The target is a bacterial Rieske domain-containing protein, a member of a family known for carrying an iron-sulfur cluster.

Target sequence: MAFARAAKTNEITPGTIREFQVEGKAIALANVGGKFYAINNTCLHRGGPLGQGVMDKNIVTCPWHGWQYDVTTGKISQNPAVGVDCYRVEVRGEDIFVDADSPC

The binder is a helical minibinder of 75 residues, starting from this sequence: QSFLEQRTPEELREIYRDLVEDIENAETPQQIDLFEGIMKDYYEQVKDNPKTLAIFLEFYPEWMRRFEEFRRRHQ

Structure prediction before any mutation:
Amino acid sequence: MAFARAAKTNEITPGTIREFQVEGKAIALANVGGKFYAINNTCLHRGGPLGQGVMDKNIVTCPWHGWQYDVTTGKISQNPAVGVDCYRVEVRGEDIFVDADSPC
Amino acid sequence: QSFLEQRTPEELREIYRDLVEDIENAETPQQIDLFEGIMKDYYEQVKDNPKTLAIFLEFYPEWMRRFEEFRRRHQ
Repeated sequence: MAFARAAKTNEITPGTIREFQVEGKAIALANVGGKFYAINNTCLHRGGPLGQGVMDKNIVTCPWHGWQYDVTTGKISQNPAVGVDCYRVEVRGEDIFVDADSPC
Repeated sequence: QSFLEQRTPEELREIYRDLVEDIENAETPQQIDLFEGIMKDYYEQVKDNPKTLAIFLEFYPEWMRRFEEFRRRHQ
């Protein structure tokens, strides 16, 4: 289990989400009020890119069919028993590190 | 406005038809619970916009009928 550098903090403005490749895995990184959260980028439905979605507070909406996820947990907004993987995140200076093998 | 409120009527109907297919193809109660949650999320996105709510309501009876049929068969 290893943290890898995913992005700089200034690459993701507050209230937005962006996709990054971290050791070959597509990760969606969200900036919620200055805190960073990482979830698997692939929507459970039909593979839509969550990092291209729109944020409202903690919720990302997938751009394909509008499925909604809480980025702090990876869970579906109205069914918290189901979700995409969430990952542990550490901010080290100006860099965001993600451990894509560890649950948040 | 919400994602669904920004879609055209045709786009909304495609999204809602895809949910019909998802329910039809469900094999487990857990999948049905997931899709019911998605339907509830769709309602929350559209409930305050009369135009988009009207299209949601076109599909709601069919979704509910299919949820009930699945649950009856898998009780």

The site on the target is formed by the loop residues His45, Arg46, Pro63, Trp64, His65, Ile76, Gln78, Asn79 and Val82, together with the strand residues Thr61, Cys62, Gly66 and Trp67. Binder helix 1 faces target His45, Arg46 and His65, helix 2 lies across target Trp67 and Gln78, and a loop near the binder's N-terminus reaches target Thr61 and Pro63.

All structures and binding changes here are computed, not measured, and reflect how a structure prediction model rates each variant's interface. Each candidate is made from the best design so far, called the reference, and compared with it.

## Candidate 1: D22L

Binder Asp22, on helix 1, packs against and hydrogen-bonds to target His45 and forms a salt bridge with target Arg46. With D22L, predicted binding is about the same.

Leu22 still rests on His45 but cannot make either polar interaction. Binder Asp18 gains a hydrogen bond to His45, which may compensate, although it loses its packing on Arg46 and its hydrogen bond to target His65. The starting design remains the reference.

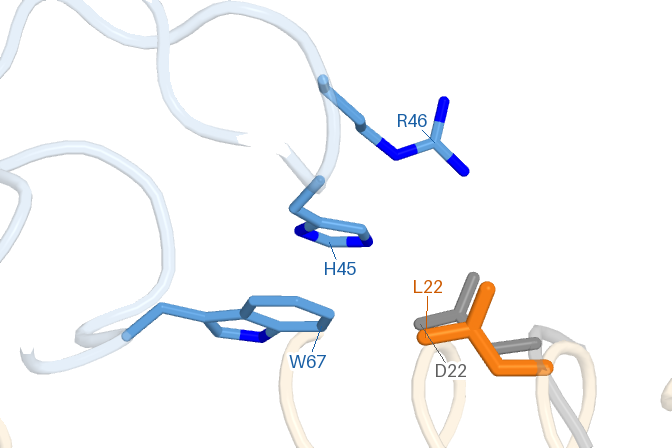
D22L beside target His45, Arg46 and Trp67, with the old side chain in gray, the new one in orange and target residues in blue. Each close-up shows one of several predicted models, with close polar atoms joined by dashes; the discussion ignores those that don't recur across predictions.

## Candidate 2: I15V+L34I

Ile15 on binder helix 1 sits against target His65, and Leu34 on helix 2 against target Trp67. Predicted binding is weaker for I15V+L34I.

Val15 only grazes His65, while Ile34 keeps Trp67 and adds target Val82. The shorter side chain at position 15 is a plausible cause, but the substitutions are not tested separately.

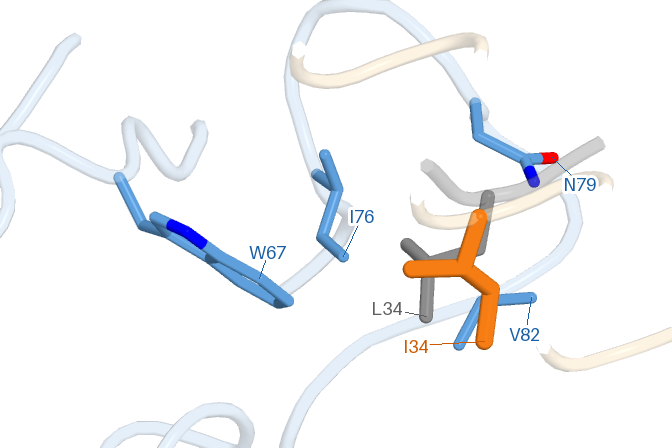
L34I with target Trp67, Ile76, Asn79 and Val82.

## Candidate 3: F3V

In the binder's N-terminal loop, Phe3 covers target Thr61, Pro63, His65 and Gly66. F3V leaves predicted binding essentially unchanged.

Val3 touches target Val54, Thr61 and Pro63. Elsewhere, binder Arg7 gains a hydrogen bond to the target Pro63 backbone, binder Asp41 gains one to target Ser77, and binder Tyr42 meets Gly66, while binder Asp18 loses its packing on target Arg46 and His65. These gains and losses may cancel.

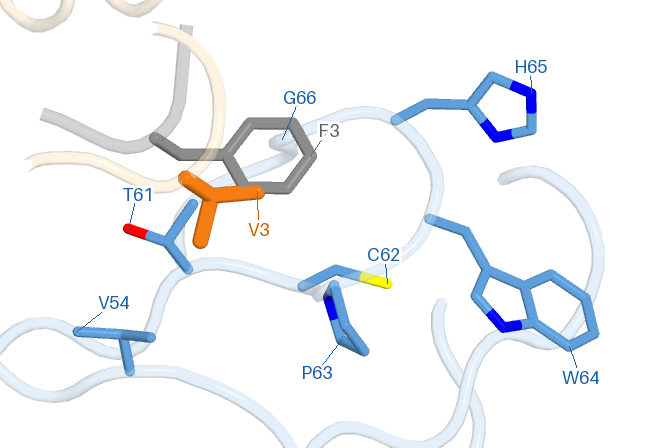
F3V with target Val54 and the stretch from Thr61 to Gly66.

## Candidate 4: I15Y

I15Y puts an aromatic ring in place of the binder isoleucine that contacts target His65. The result is weaker predicted binding.

Tyr15 lies against target Trp64 and His65 and hydrogen-bonds to the Trp64 backbone, but binder Phe3 loses contact with His65. The larger ring may disturb the neighboring packing enough to outweigh what it adds.

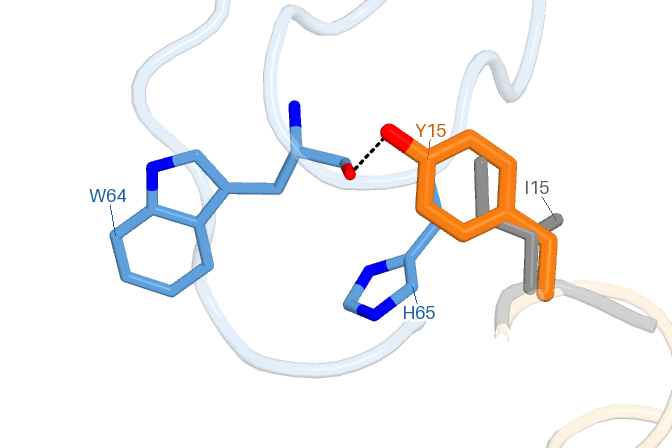
I15Y next to target Trp64 and His65.

## Candidate 5: I15R+Y42P

Binder Ile15 packs against target His65, and Tyr42 on helix 2 hydrogen-bonds to the backbone of that histidine. With I15R+Y42P, predicted binding is far weaker.

The model cannot place this binder reliably, so its contacts are unknown. Proline probably disrupts helix 2, and arginine brings charge to a hydrophobic position; either could be responsible.

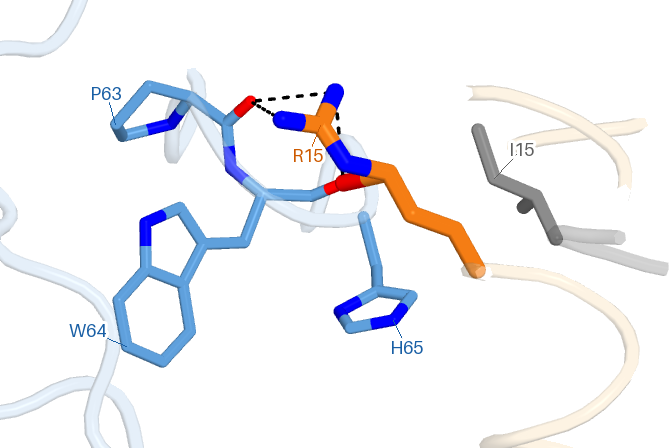
I15R with target Pro63, Trp64 and His65.

## Candidate 6: K40A

Lys40, on binder helix 2, has no consistent contact with the target. Predicted binding holds level with K40A. Alanine makes no lasting contact either, suggesting that the interface does not depend on this long, charged side chain.

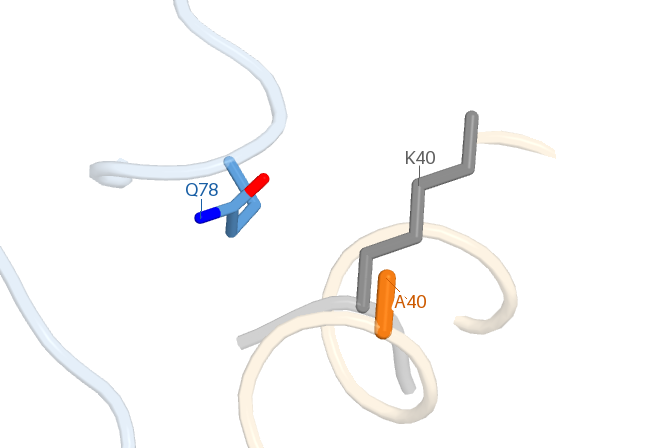
K40A with target Gln78.

## Candidate 7: R7L

R7L replaces a binder loop arginine that has no regular target partner in the reference. There is no appreciable change in predicted binding. Leu7 also stays off the target, and binder Phe3 loses its contact with target His65, apparently at little cost.

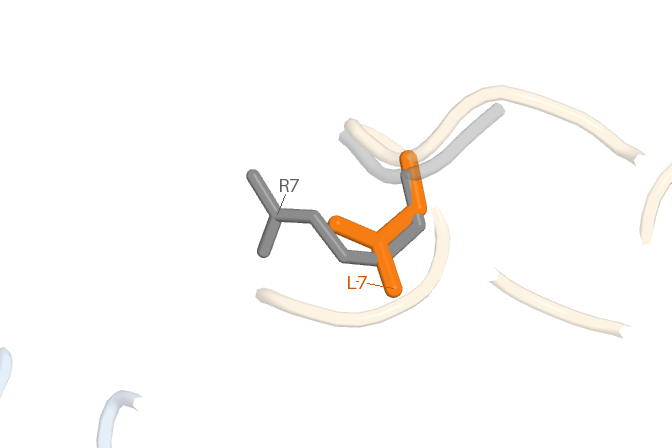
R7L, with no target residue near enough to draw.

## Candidate 8: T52S

T52S removes a methyl group from Thr52 on binder helix 3, outside the interface. Predicted binding stays about where it was. Ser52 likewise does not engage the target, which probably explains the lack of effect.

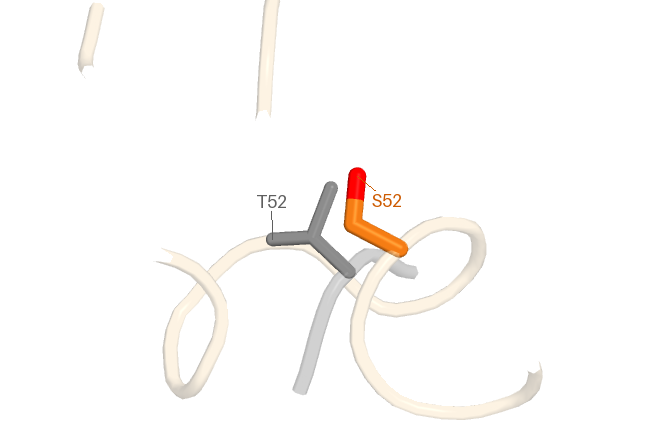
T52S, with no target residue in drawing range.

## Candidate 9: E21D+D22R

On binder helix 1, Glu21 just brushes target Arg46, while Asp22 forms a salt bridge with it and hydrogen-bonds to target His45. E21D+D22R makes predicted binding much weaker.

No dependable bound arrangement emerges. Since neutral leucine is tolerated at position 22, losing the acid seems an insufficient explanation. Repulsion between Arg22 and target Arg46 is more likely, though E21D may contribute.

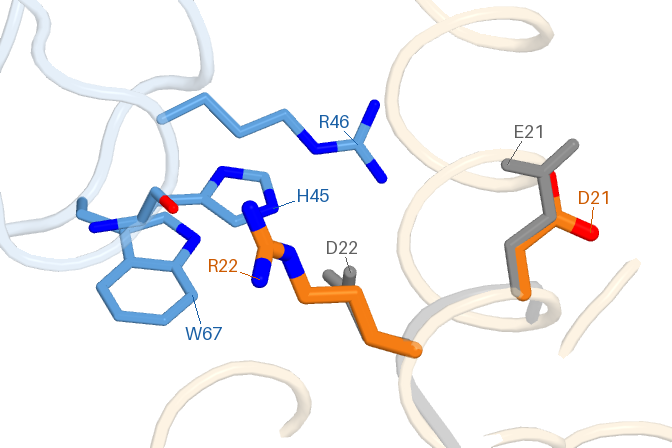
E21D+D22R laid onto the reference pose, with target His45, Arg46 and Trp67.

## Candidate 10: I38L+Y42R

On binder helix 2, Ile38 rests on target Trp67 and Tyr42 hydrogen-bonds to the backbone of target His65. For I38L+Y42R, predicted binding is comparable to the reference.

Leu38 keeps the Trp67 contact and Arg42 keeps the backbone hydrogen bond, so each seems able to fill the old role in this pairing. The reference is still the starting design.

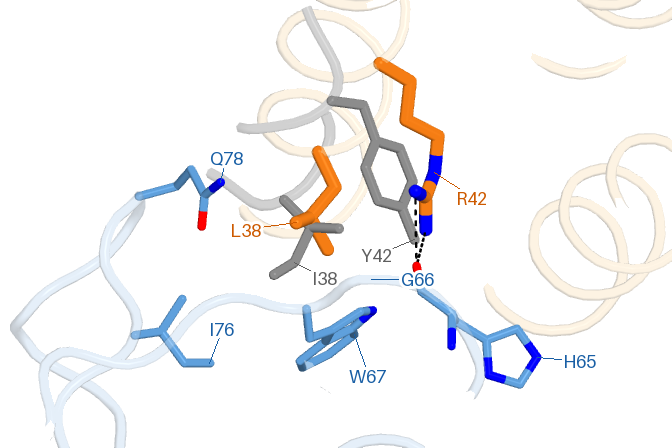
I38L+Y42R with target His65, Gly66, Trp67, Ile76 and Gln78.

## Candidate 11: E14Q+R66L

Neither Glu14 on binder helix 1 nor Arg66 on binder helix 3 holds a steady contact with the target. Predicted binding is stronger with E14Q+R66L, and this candidate becomes the reference.

Gln14 and Leu66 also stay clear of the target, so contacts do not explain the gain. An indirect effect on the binder's fold or charge distribution is possible, and neither substitution can be credited alone.

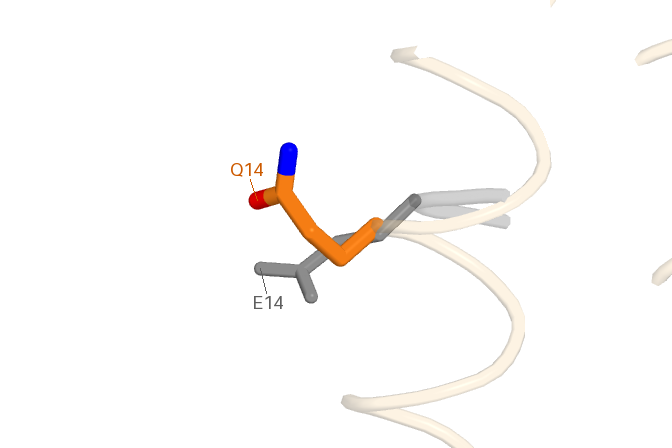
E14Q, with no target residue close enough to show.

## Candidate 12: F3Y+I15V

Binder Phe3 touches target Thr61, Pro63, His65 and Gly66, and binder Ile15 also meets His65. F3Y+I15V gives weaker predicted binding.

Tyr3 adds a hydrogen bond to the Pro63 backbone but leaves His65, which Val15 still contacts. Both candidates containing I15V fare worse, which casts suspicion on valine without isolating it.

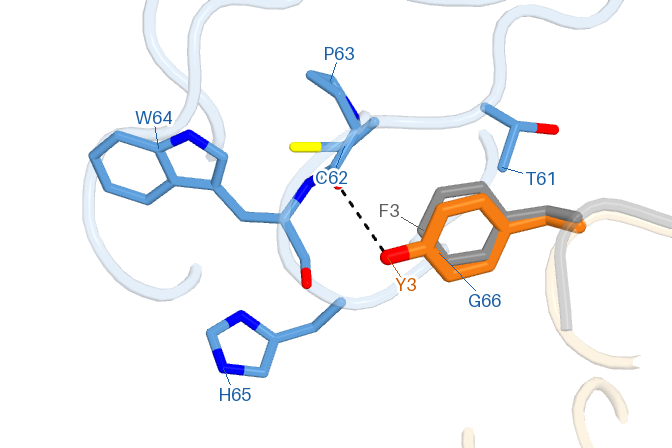
F3Y with the target stretch from Thr61 to Gly66.

## Candidate 13: D18W+D41K

Asp18 on binder helix 1 packs against and hydrogen-bonds to target Arg46 and His65, and forms a salt bridge with Arg46. Asp41 on helix 2 touches and hydrogen-bonds to target Gln78. Predicted binding becomes far weaker with D18W+D41K.

The complex is too uncertain for contacts to be read. Tryptophan cannot replace the salt bridge and may crowd this polar patch, while lysine reverses the charge facing Gln78. Their effects cannot be separated.

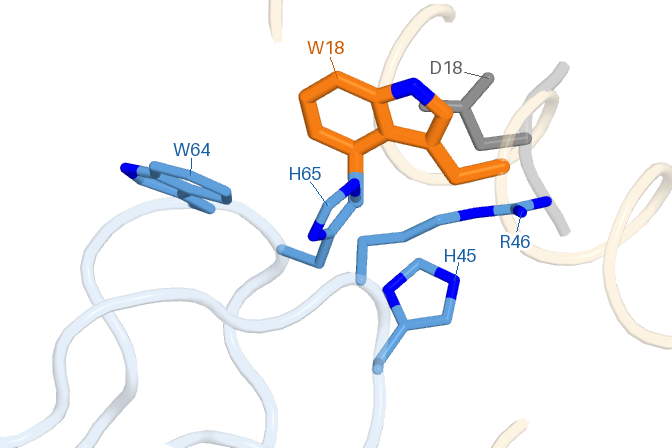
D18W with target His45, Arg46, Trp64 and His65.

## Candidate 14: W63M

Binder Trp63 belongs to helix 3 and has no persistent target contact. W63M yields stronger predicted binding and joins E14Q+R66L in the reference.

Met63 makes no such contact either, leaving the gain unexplained at the interface. A smaller, flexible side chain might let the binder's helices settle together differently.

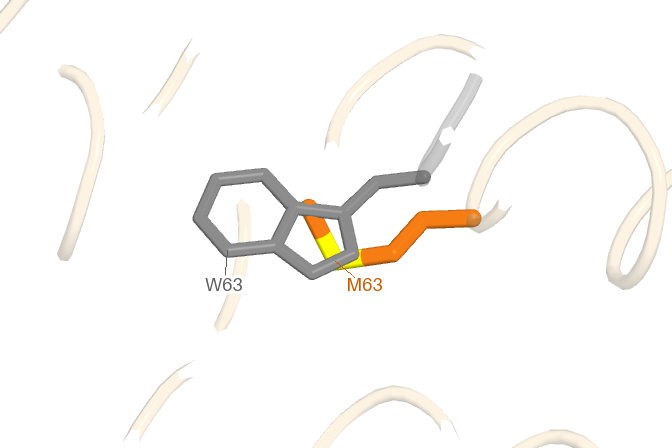
W63M, with no target residue near enough to appear.

## Candidate 15: L34Y

In the current reference, binder Leu34 nestles against target Trp67, Asn79 and Val82. With L34Y, predicted binding is much weaker.

Tyr34 keeps Trp67 and Asn79 and exchanges Val82 for target Ile76, while binder Asp41 loses both its hydrogen bond and its packing with target Gln78. The ring may be too large for this spot, shifting helix 2 enough to break contacts two turns away.

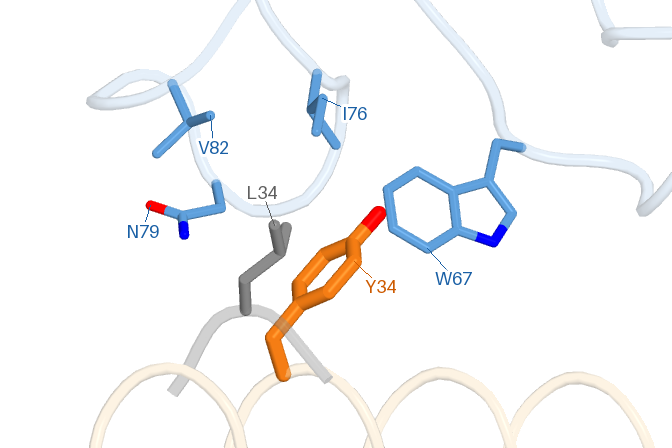
L34Y among target Trp67, Ile76, Asn79 and Val82.

## Candidate 16: G37A

Gly37, on binder helix 2, scarcely reaches target Gln78. Predicted binding is stronger for G37A, which is carried forward into the reference.

The new methyl group packs against Gln78, probably filling a small gap. Alanine also favors a helix more than glycine does, so it may steady this part of the binding face.

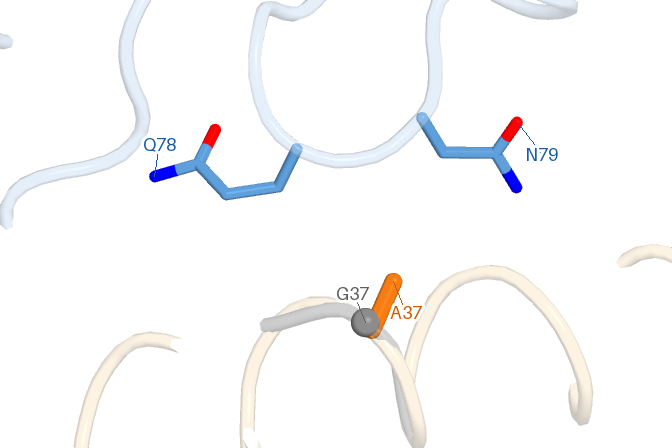
G37A beside target Gln78 and Asn79.

## Candidate 17: I38L

Binder Ile38 now contacts target Trp67 and Gln78, and I38L moves its branch point one carbon outward. Far weaker predicted binding follows.

Leu38 touches the same residues, so the contacts offer no explanation. I38L is tolerated in candidate 10, alongside Y42R and before the later substitutions. Its fit may therefore depend on neighbors such as binder positions 37 and 42.

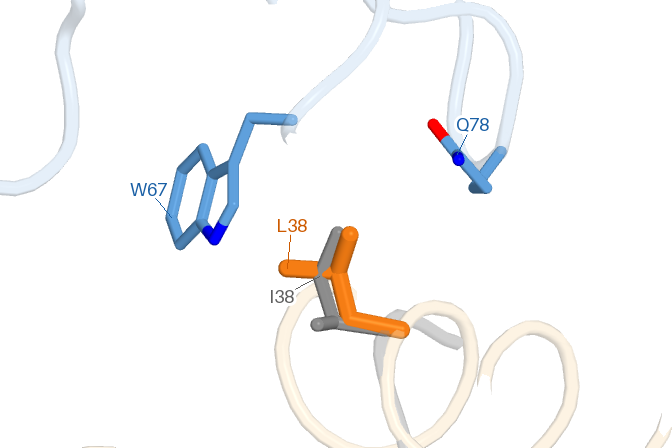
I38L against target Trp67 and Gln78.

## Candidate 18: I38M

I38M places an unbranched side chain where binder Ile38 meets target Trp67 and Gln78. Predicted binding is roughly unchanged, and the reference keeps isoleucine.

Met38 retains both partners. Its flexibility may let it adapt to a space that, in this background, suits leucine's forked end poorly.

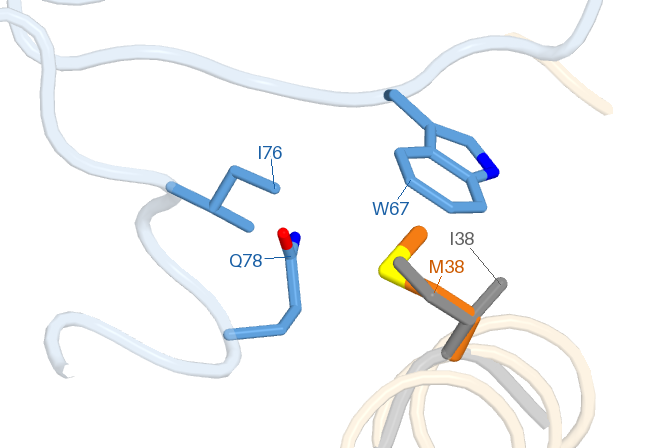
I38M with target Trp67, Ile76 and Gln78.

## Candidate 19: I38L+D41H

Binder Ile38 lies against target Trp67 and Gln78, and binder Asp41 touches and hydrogen-bonds to Gln78. For I38L+D41H, predicted binding is far weaker.

Leu38 keeps only Trp67, while His41 preserves both interactions with Gln78. I38L alone causes a large drop from this reference and could account for the result, so the effect of histidine remains unclear.

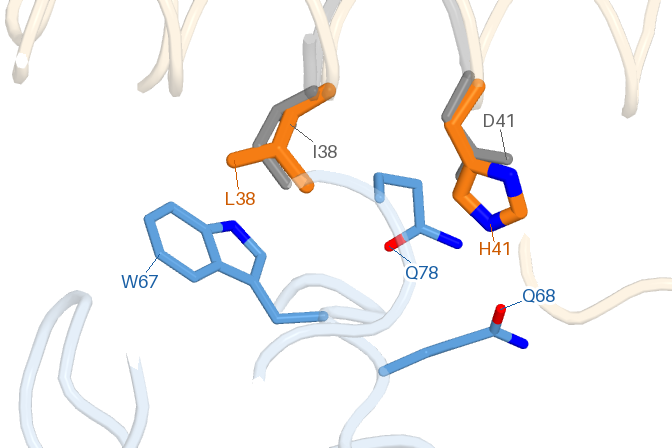
I38L+D41H with target Trp67, Gln68 and Gln78.

## The final design

The best design is candidate 16, which carries E14Q+G37A+W63M+R66L. Its predicted binding is far stronger than that of the starting design, and its interface is modelled with confidence.

Final sequence: QSFLEQRTPEELRQIYRDLVEDIENAETPQQIDLFEAIMKDYYEQVKDNPKTLAIFLEFYPEMMRLFEEFRRRHQ

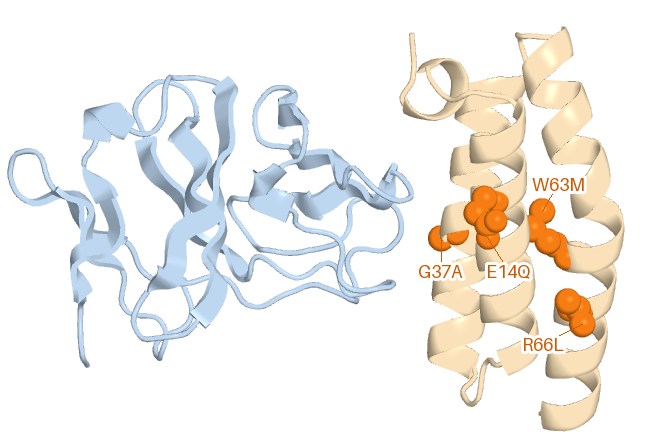
The whole final complex, with the target in pale blue, the binder in pale orange and the side chains that differ from the start as orange spheres.

## What the predictions favor

Around target Trp67, the predictions favor a closely fitted hydrophobic face on binder helix 2, made of Leu34, Phe35 and Ile38. Tyrosine at position 34 is very costly. Position 38 accepts isoleucine or methionine, but leucine is best avoided in the final background. Beside target Gln78, alanine is preferred to glycine at binder position 37, and binder Asp41 supplies a hydrogen bond.

Facing target His45 and Arg46, the favored design has an acidic helix 1, with Asp18, Glu21 and Asp22 forming salt bridges to Arg46. Position 22 tolerates leucine, but the candidates with arginine there, or with tryptophan at 18 and lysine at 41, have far weaker predicted binding.

Near target His65, isoleucine fares best of the residues tried at binder position 15. Position 42 reaches the target backbone with a hydrogen-bond donor, either tyrosine or, in one pairing, arginine; proline there is a likely liability. Binder position 3 covers target Thr61 and Pro63 with a hydrophobic side chain, phenylalanine or valine.

Away from the interface, the predictions favor binder Met63 and the pair Gln14 and Leu66, for reasons the contacts do not reveal. At the interface, they favor preserving the close fit and adding only a little volume where there is room, rather than introducing larger rings for extra contacts.